Designing a nanobody against the AbiEi antitoxin C-terminal domain

The target is a bacterial AbiEi antitoxin C-terminal domain-containing protein.

Target sequence: MEMPMTVSKKIKQTISEFPDDFVFAVSDLDCDVSQREAAARALQRMAENGDISKLSNGKYYKPRVTVFGNLKPSPVQVAKEFLVKDGRVIGYLTGATAFSQYSLTTQISSEIQIGTNYYRRPLKRGNYNISFVFQPNEIKEDAIDLFRLLDCLKFIKEIPGTTPNEACKRIICIISGLDDIGKKKMAEYALNYAPSLRALLGAIMEYLGCGDNLIEPLRQSLNGISKYRIPITDAILPNKIKWRIYEPTRR

Starting nanobody, numbered sequentially along the chain: EVQLVESGGGLVQAGDSLRLSCTASGRTPRIYVLAWFRQAPGKEREFVSVIYGSLFLPDYADSVRGRFSISADSAKNTVYLQMNSLKPEDTAVYYCAVRGSSSNSDVGDESSYDHWGQGTQVTVSS

Predicted structure:
């Protein structure tokens, strides 16, 4: 096929080659700078005609058509500019994504929670609510799984469809499966989290029989006076009082 | 050590498709970033595509965006590069590369990768 294409046909062919779950903008089209304004108008018309779907201002996707209707793009595609910038990882999906990843909940959420090193205002994109969770450690691709696990402990009282006891039991099992390097890095990252998280992780690692090289930095980072009100019972963590963890005082 | 083996290269005509595979074997550490690079004769090696393992996010060089797609099958320790609407300019040796530890370097920086495959030739005739 050697016939030249019109600009409109070229744009349609380019979009036809995109993956169904790909979120795109004018910058993803094969067009010159002089054609960008016309291309933007063409995308808007295609969205008005139903050939593509509009996610938000200037952002579009080619949804998968199923017997249940058009599927929306994944949270990763919706949030991708907050995850990578200039080829570098700057954020990660946490919260509901982490809860689901570790089977801590069966509930589906329209919330997209992004771990970042900087505060960002929440925003809405399509039907998704995007919010940001501060990560005190430098974000790197090899740390993200551990950050998600730490974030699950951070949010342990807020995981939907489960109890803190059941969530903690599952998280203990997950931590027990980490290799020595993973456990060491998890404890190191936890030193930059709040004292209550450090106490909870310390109790978990001591319960699992981890070495003093992991446990003692966590213990020494805590003052000897504070009590941490975490709704975890002795059945889950029999050593919790040694880390000054007490159940809430209400009633 | 991890070993990477590319496959799926060949000679095709402009407009055709090819699917490249990169299979990791040996001691298989956690792979956090896997990328494809390519090198045309007489040119420097250039970034083509990446998949961020922990983010489950693909990304692409501008020259291939919309035509190429990257995906992974973790059960087979294999990453795929689907190359559609191939052009003569895509003619190159294609390499896969991984890194298992991170300094959060730019994924387009080839010096940040720990392990490289031997490459597979892709030739696109006009």
């Amino acid at each position: 096929m050697e016939m030249p294409m019109t600009v409109s046909k070229k744009i349609k062919q380019t979009i036809s080659e995109f993956p169904d779950d790909f979120v795109f903008a004018v910058s993803d089209l094969d067009c010159d700078v002089s054609q960008r304004e016309a291309a933007a108008r063409a995308l808007q018309r295609m969205a008005e005609n139903g050939d593509i779907s509009k996610l938000s201002n200037g952002k579009y996707y080619k949804p998968r058509v199923t017997v249940f209707g058009n599927l929306k793009p994944s949270p990763v595609q919706v949030a991708k500019e907050f995850l990578v910038k200039d080829g570098r990882v700057i954020g990660y999906l946490t919260g509901a994504t982490a809860f689901s990843q570790y089977s801590l909940t069966t509930q589906i959420s329209s919330e997209i929670q992004i771990g970042t090193n900087y505060y960002r205002r929440p925003l809405k994109r399509g039907n998704y609510n995007i919010s940001f969770v501060f990560q005190p450690n430098e974000i790197k691709e090899d740390a993200i799984d551990l950050f998600r696990l730490l974030d699950c402990l951070k949010f342990i009282k807020e995981i939907p469809g489960t109890t803190p006891n059941e969530a903690c039991k599952r998280i203990i099992c997950i931590i027990s499966g980490l290799d020595d390097i993973g456990k060491k890095k998890m404890a190191e990252y936890a030193l930059n989290y709040a004292p209550s998280l450090r106490a909870l992780l310390g109790a978990i690692m001591e319960y699992l029989g981890c070495g003093d090289n992991l446990i003692e930095p966590l213990r020494q980072s805590l003052n000897g006076i504070s009590k941490y009100r975490i709704p975890i019972t002795d059945a889950i963590l029999p050593n919790k009082i040694k880390w000054r963890i007490y159940e809430p005082t209400r009633r | 050590e991890v070993q990477l083996v590319e496959s799926g290269g060949g000679l095709v005509q402009a407009g055709d498709s090819l699917r490249l595979s990169c299979t990791a074997s040996g001691r298989t550490p956690r792979i956090y970033v896997l990328a494809w690079f390519r090198q045309a004769p007489g040119k420097e090696r250039e970034f083509v595509s990446v998949i961020y393992g922990s983010l489950f996010l693909p990304d692409y060089a501008d020259s291939v965006r919309g035509r190429f797609s990257i995906s992974a099958d973790s059960a087979k320790n294999t990453v795929y590069l689907q190359m559609n609407s191939l052009k003569p300019e895509d003619t190159a040796v294609y390499y896969c590369a991984v890194r298992g530890s991170s300094s959060n370097s730019d994924v387009g920086d080839e010096s940040s990768y720990d392990h490289w495959g031997q490459g597979t030739q892709v030739t696109v005739s006009s």

Every structure and binding outcome here comes from prediction, and none has been measured.

The first trial applies S105R to CDR3 and yields a predicted tighter binder. Ser105 only grazes the target's Gly87 and Arg88, and the longer arginine also brushes Glu141, while the binder's Ser102 gains contact with the target's Lys140. A positive charge near that glutamate may help, although no salt bridge forms. This design becomes the current lead.

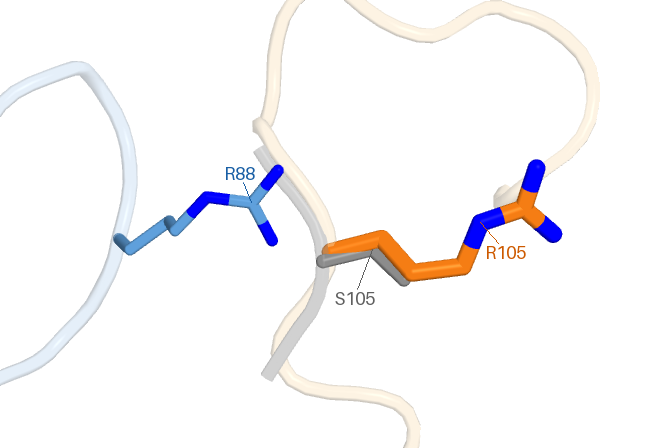
S105R near the target's Arg88, with the old side chain in gray, the new one in orange and target residues in blue. Dashes in these pictures mark polar contacts in a single prediction; the description keeps to bonds found in a majority of the models.

Carrying Y52V and F56Y in CDR2 with D106S and V107S in CDR3, the binder is expected to attach far less firmly. It cannot be placed reliably on the target, so we have only the old contacts to go on. Tyr52 lies against the target's Val84 and Val89, and Val107 rests on Gly87 with a hydrogen bond between their backbones. Phe56 and Asp106 are marginal. Shrinking the tyrosine and valine plausibly strips away nonpolar contact, but the four substitutions cannot be separated here.

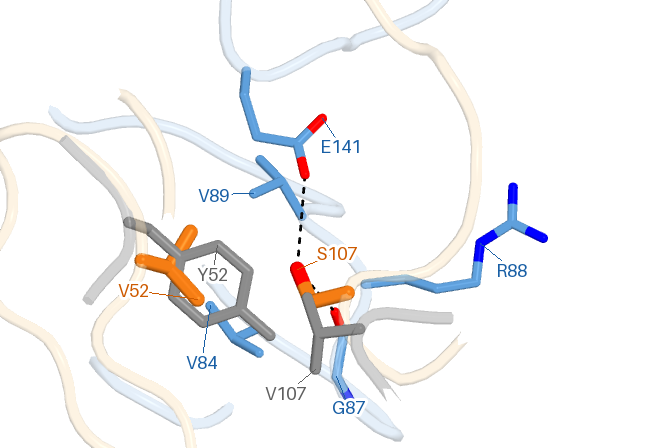
Y52V and V107S beside the target's Val84, Gly87 and Val89.

When it comes to G100T, D106S and G108L, all in CDR3, predicted binding gets better. Asp106 merely skims the target's Asp86, Gly87 and Arg88, whereas serine hydrogen-bonds to the Asp86 backbone and sits against Arg88. Putting a small neutral donor in place of an acid beside another acid makes chemical sense. Positions 100 and 108 make no lasting contact before or after, though replacing glycines could stiffen the loop, so the credit stays with the group. All three enter the current lead.

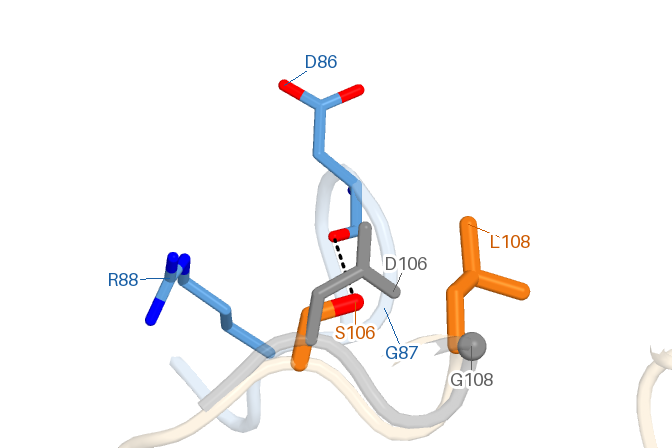
D106S and G108L alongside the target's Asp86, Gly87 and Arg88.

Y113L, applied near the end of CDR3, yields a binder predicted to be equivalent to the current lead. Neither tyrosine nor leucine engages the target. Elsewhere, the binder's Tyr52 gains a hydrogen bond to the target's Gly87 backbone and Leu108 reaches Asp86, while Ser106 slips off Arg88. The ring seems dispensable, but the substitution is not kept.

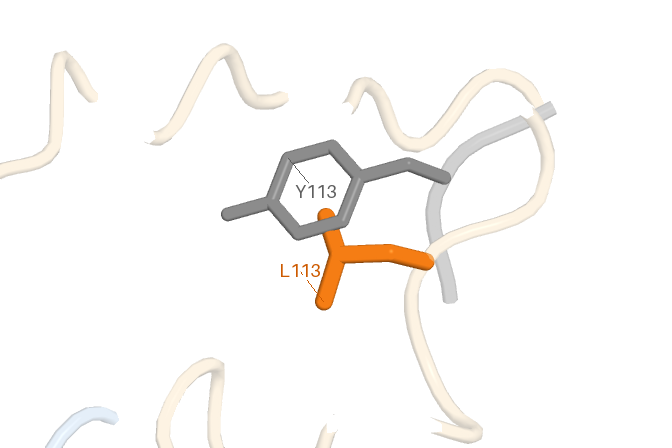
Y113L, with no target residue close enough to be drawn.

Carrying S111D in CDR3, the binder is expected to attach with about equal firmness. This position also stays clear of the target, so the new charge has no partner there. The salt bridge from the binder's framework Arg65 to the target's Asp28 disappears at no evident cost, and the current lead stands.

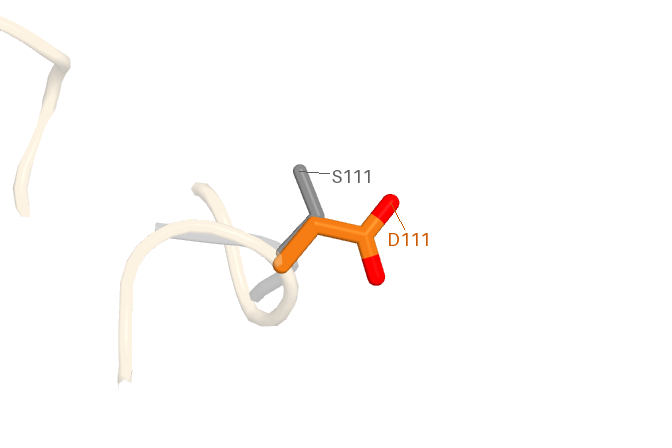
S111D, which has no target residue near enough to show.

With Y32R in CDR1 and S54N, L55M and L57A in CDR2, modelled binding gets much worse. No dependable complex emerges, and each of the replaced residues has a job in the current lead. Tyr32 lies over the target's Glu141 and Asp142, while Ser54 contacts Ile144 and hydrogen-bonds to the Glu141 backbone and, through its own backbone, to Arg148. Leu55 meets the target's Leu83, Val89 and Tyr92, and Leu57 covers Val76, Lys80 and Val84. Alanine could hardly fill that last space, but any of the four may contribute.

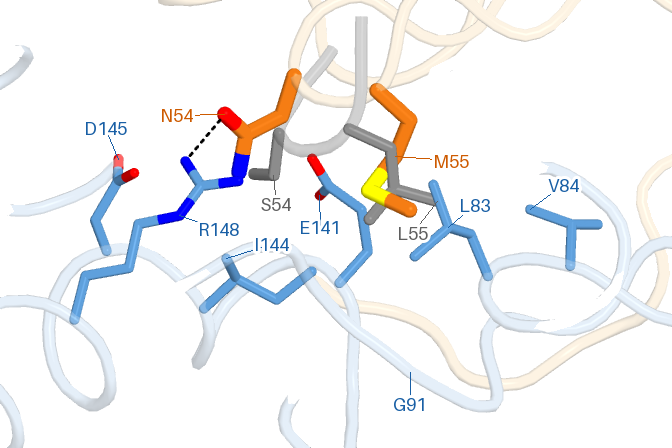
L55M and S54N among the target's Leu83, Val84, Glu141, Ile144 and Arg148.

G53V and P58I in CDR2, applied with S101P and E110P in CDR3, yield a predicted tighter binder. Pro101 settles against the target's Asp142, where serine had no stable contact. Positions 53 and 110 remain off the target, and Ile58 brushes Gln77 much as proline did. Their neighbors shift, however: Leu55 now meets the target's Ile144 and Phe56 lies against Thr97 and Arg148, although Ser54 gives up its bond to Glu141. I suspect the altered backbone preferences seat the loops better. All four substitutions join the current lead.

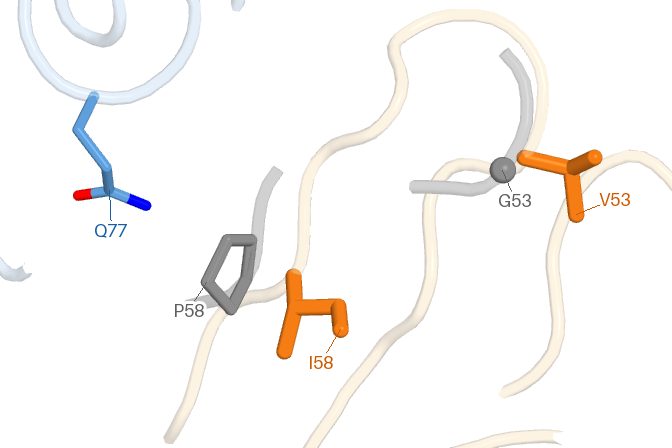
P58I and G53V, shown with the target's Gln77.

Carrying L57F in CDR2 with S103Y, N104V and S106N in CDR3, the binder is expected to attach far less firmly. The prediction finds no trustworthy placement. In the current lead, Asn104 hydrogen-bonds to the target's backbone at Val89 and Ile139, which a valine side chain cannot do. The other substitutions enlarge Ser106 beside the target's Asp86, Ser103 near Glu141 and Leu57 against Val76, Lys80 and Val84, so crowding is another possible cause.

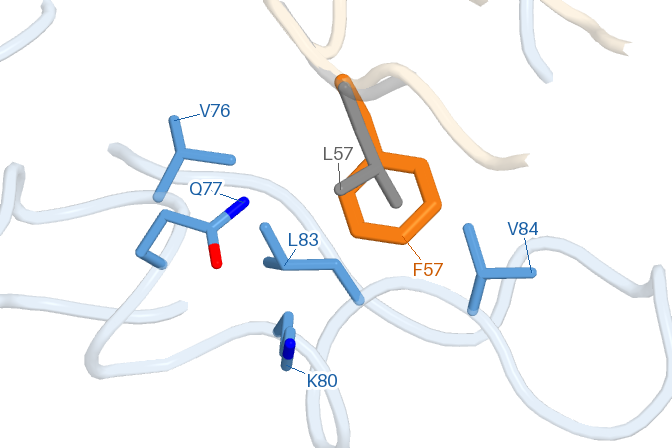
L57F facing the target's Val76, Lys80 and Val84.

As for Y52W and D59E in CDR2 with R99N and S102P in CDR3, predicted binding gets worse. Glu59 reaches far enough to form a salt bridge with the target's Lys80, but Asn99 loses the one Arg99 makes with Glu141. Trp52 keeps the target's Val84 while trading Val89 for Gly87, and position 102 remains peripheral. The new ion pair apparently cannot make up for what is disturbed.

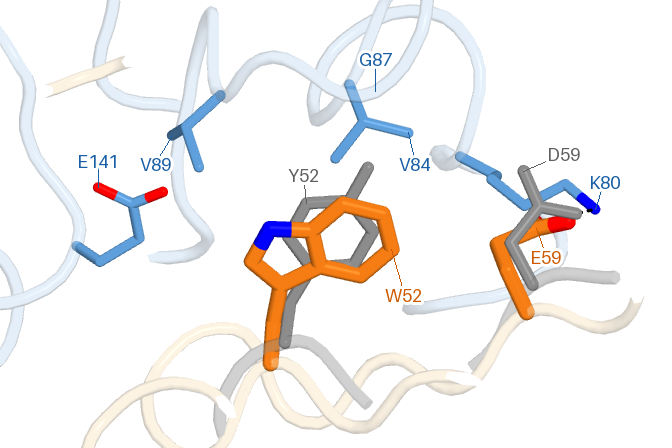
Y52W and D59E near the target's Lys80, Val84, Gly87 and Val89.

S54T and F56W in CDR2, applied with P101R and L108Y in CDR3, yield a binder predicted to match the current lead. Thr54 preserves the serine's contacts. Trp56 extends beyond the target's Thr97 and Arg148 to Val76, Leu93 and Gln101, and Tyr108 adds Asp86 to the Gly87 contact that Leu108 has by now. Against that, Arg101 leaves the target's Asp142, and the binder's Val33 loses Glu141. There is evidently room for larger rings, but the extra surface brings no net gain and the set is dropped.

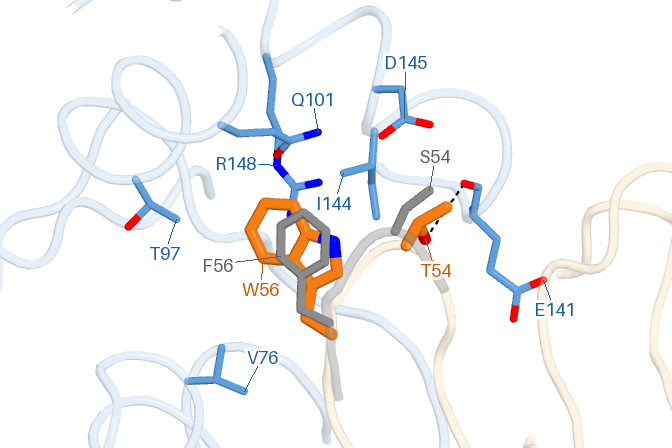
F56W and S54T with the target's Val76, Thr97, Gln101, Ile144 and Arg148.

Carrying F56Y, L57Y and D59A in CDR2 with P101I in CDR3, the binder is expected to hold about as firmly as before. Tyr56 stays against the target's Arg148 and exchanges the Thr97 contact for a hydrogen bond to Gln101. Tyr57 covers the same residues as leucine, while Ala59 and Ile101 lose touch with the target. Both tyrosines look acceptable, which makes F56Y an unlikely sole cause of the large drop in the second trial. The current lead is unchanged.

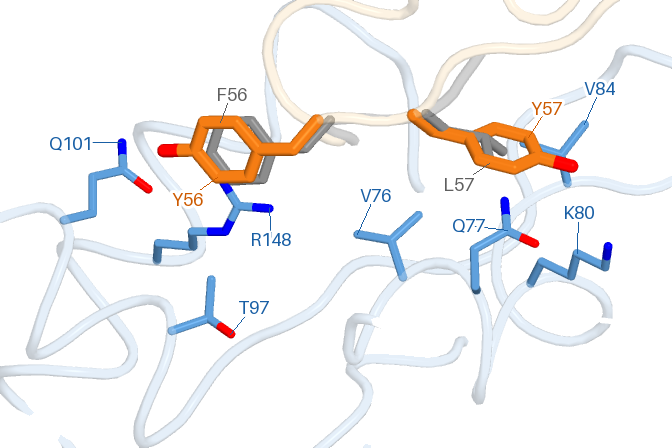
L57Y and F56Y beside the target's Val76, Lys80, Val84, Gln101 and Arg148.

Turning to L57F in CDR2 with N104T and Y113L in CDR3, modelled binding stays roughly where it was. Phe57 takes over the leucine's contacts, and Leu113 remains off the target. Thr104 gives up the asparagine's hydrogen bonds and instead leans on the target's Glu138 and Lys140. Those bonds are therefore not indispensable, and neither their loss nor Phe57 readily explains the eighth trial. These substitutions are not retained.

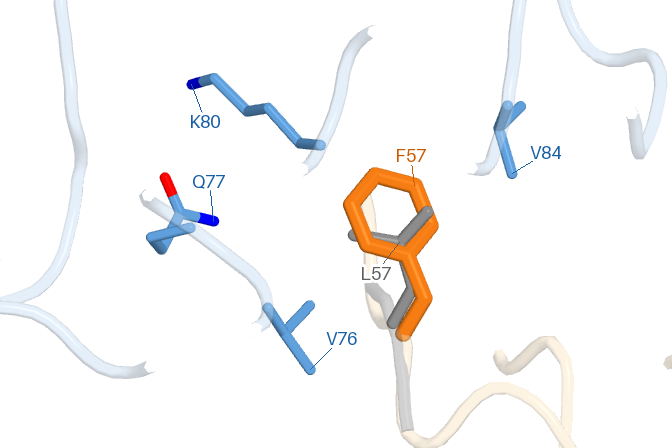
L57F against the target's Val76, Gln77, Lys80 and Val84.

L57F and N104T, applied this time with S112G in CDR3, yield a predicted looser binder. Phe57 sits as before, while Thr104 keeps only the bond from its backbone to the target's Arg88. The binder's Arg65 loses its salt bridge to Asp28, though that also happened harmlessly with S111D. The comparison with the previous trial points toward Gly112, at least in this combination. Position 112 has no steady hold on the target as either residue, so added loop flexibility is only a guess.

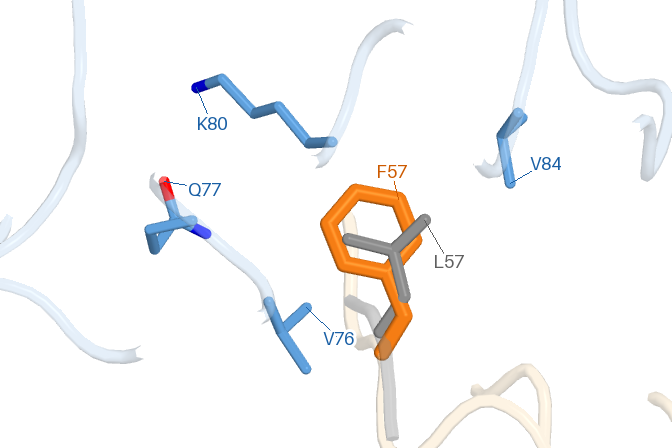
L57F with the target's Val76, Lys80 and Val84 around it.

Carrying D59E in CDR2 with V107Y and L108N in CDR3, the binder is expected to attach much less firmly. Tyr107 loses the backbone hydrogen bond and close fit that valine has with the target's Gly87, and Asn108 comes away as well. The binder's Ser106 also leaves Arg88, and Leu57 leaves Lys80, which Glu59 here only grazes. It looks as though this stretch of CDR3 lifts off the target loop.

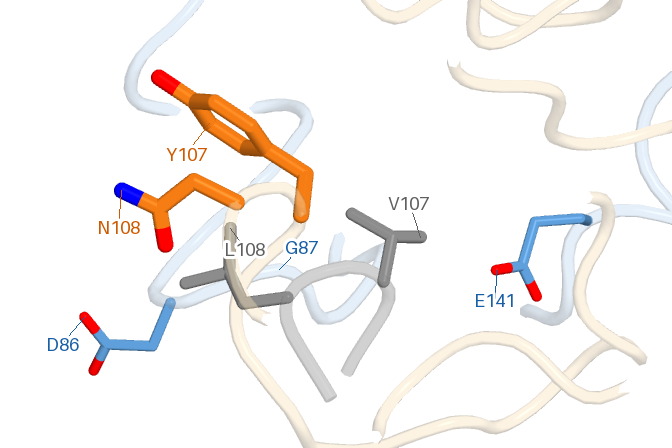
V107Y and L108N near the target's Asp86, Gly87 and Glu141.

When it comes to Y32S in CDR1 with R99K and L108N in CDR3, predicted binding gets far worse. Lys99 preserves the salt bridge to the target's Glu141. Ser32 also reaches Glu141 but no longer covers Asp142, and Asn108 only skims Asp86 and Gly87. These changes look modest for so large a drop. L108N recurs from the previous trial, which makes it a suspect, although it is never tried alone.

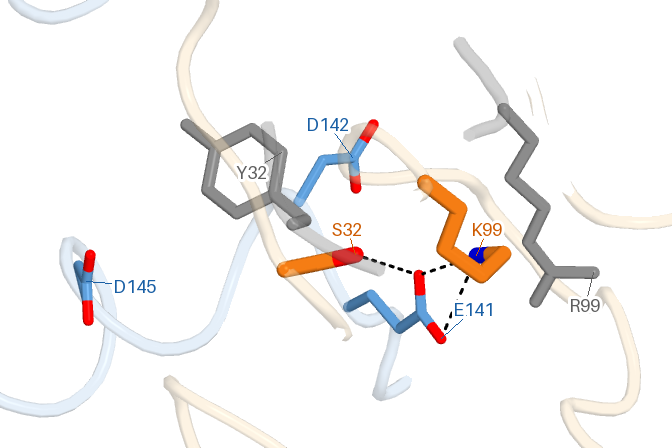
Y32S and R99K beside the target's Glu141, Asp142 and Asp145.

Y52W in CDR2, applied with P101I, V107D and L108I in CDR3, yields a predicted looser binder. Asp107 keeps the backbone bond to the target's Gly87 but brings a negative charge close to Glu141, a likely penalty. Ile108 makes only glancing contact with Gly87, and Ile101 loses Asp142. Trp52 holds the target's Val84 and Val89 and adds Gly87, yet both designs containing it fall behind the current lead.

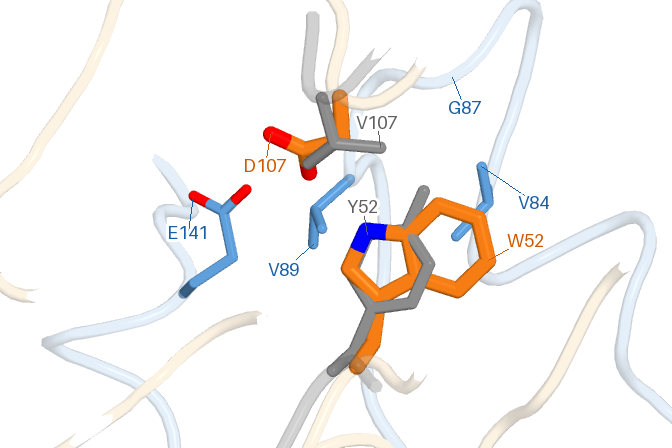
Y52W and V107D among the target's Val84, Gly87, Val89 and Glu141.

The best design overall comes from the seventh trial and carries G53V, P58I, G100T, S101P, S105R, D106S, G108L and E110P. It is predicted to bind far better than the starting nanobody, with a confidently modelled interface.

Final sequence: EVQLVESGGGLVQAGDSLRLSCTASGRTPRIYVLAWFRQAPGKEREFVSVIYVSLFLIDYADSVRGRFSISADSAKNTVYLQMNSLKPEDTAVYYCAVRTPSSNRSVLDPSSYDHWGQGTQVTVSS

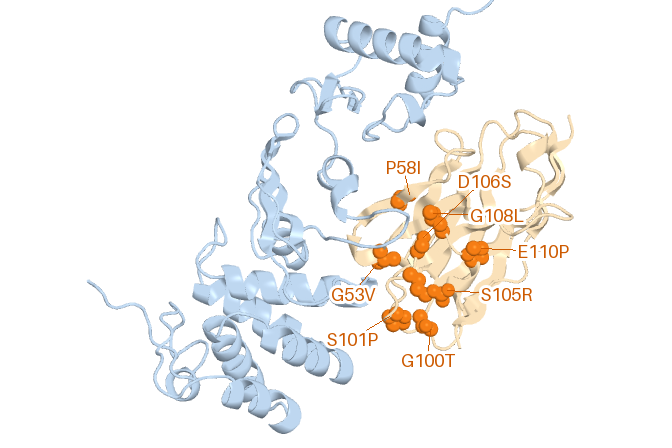
The final complex, with the target in pale blue, the binder in pale orange and the side chains that differ from the start as orange spheres.

The predictions favor a binder whose CDR2 covers the target's nonpolar patch, with Tyr52 on Val84 and Val89, Leu55 on Val89, Tyr92 and Ile144, and a leucine or aromatic residue at 57 on Val76, Lys80 and Val84. Binder position 56 accommodates any of the aromatic rings tried against the target's Arg148, and 54 suits serine or threonine. At the target's acidic helix, the favored arrangement pairs the binder's Arg30 with Asp145 and Arg99 with Glu141, with Tyr32, Val33 and Pro101 lying against Glu141 or Asp142, and Arg105 nearby.

Along the target loop from Asp86 to Val89, the predictions favor a small neutral donor at binder position 106, valine at 107, leucine or perhaps tyrosine at 108, and asparagine at 104, where threonine is sometimes tolerated. They lean against changing Tyr52, shrinking Tyr32 or Leu57, and placing a ring or an acid at 107, asparagine at 108 or glycine at 112. Those cautions all come from combined substitutions, so they are firmer for the sets than for any one residue.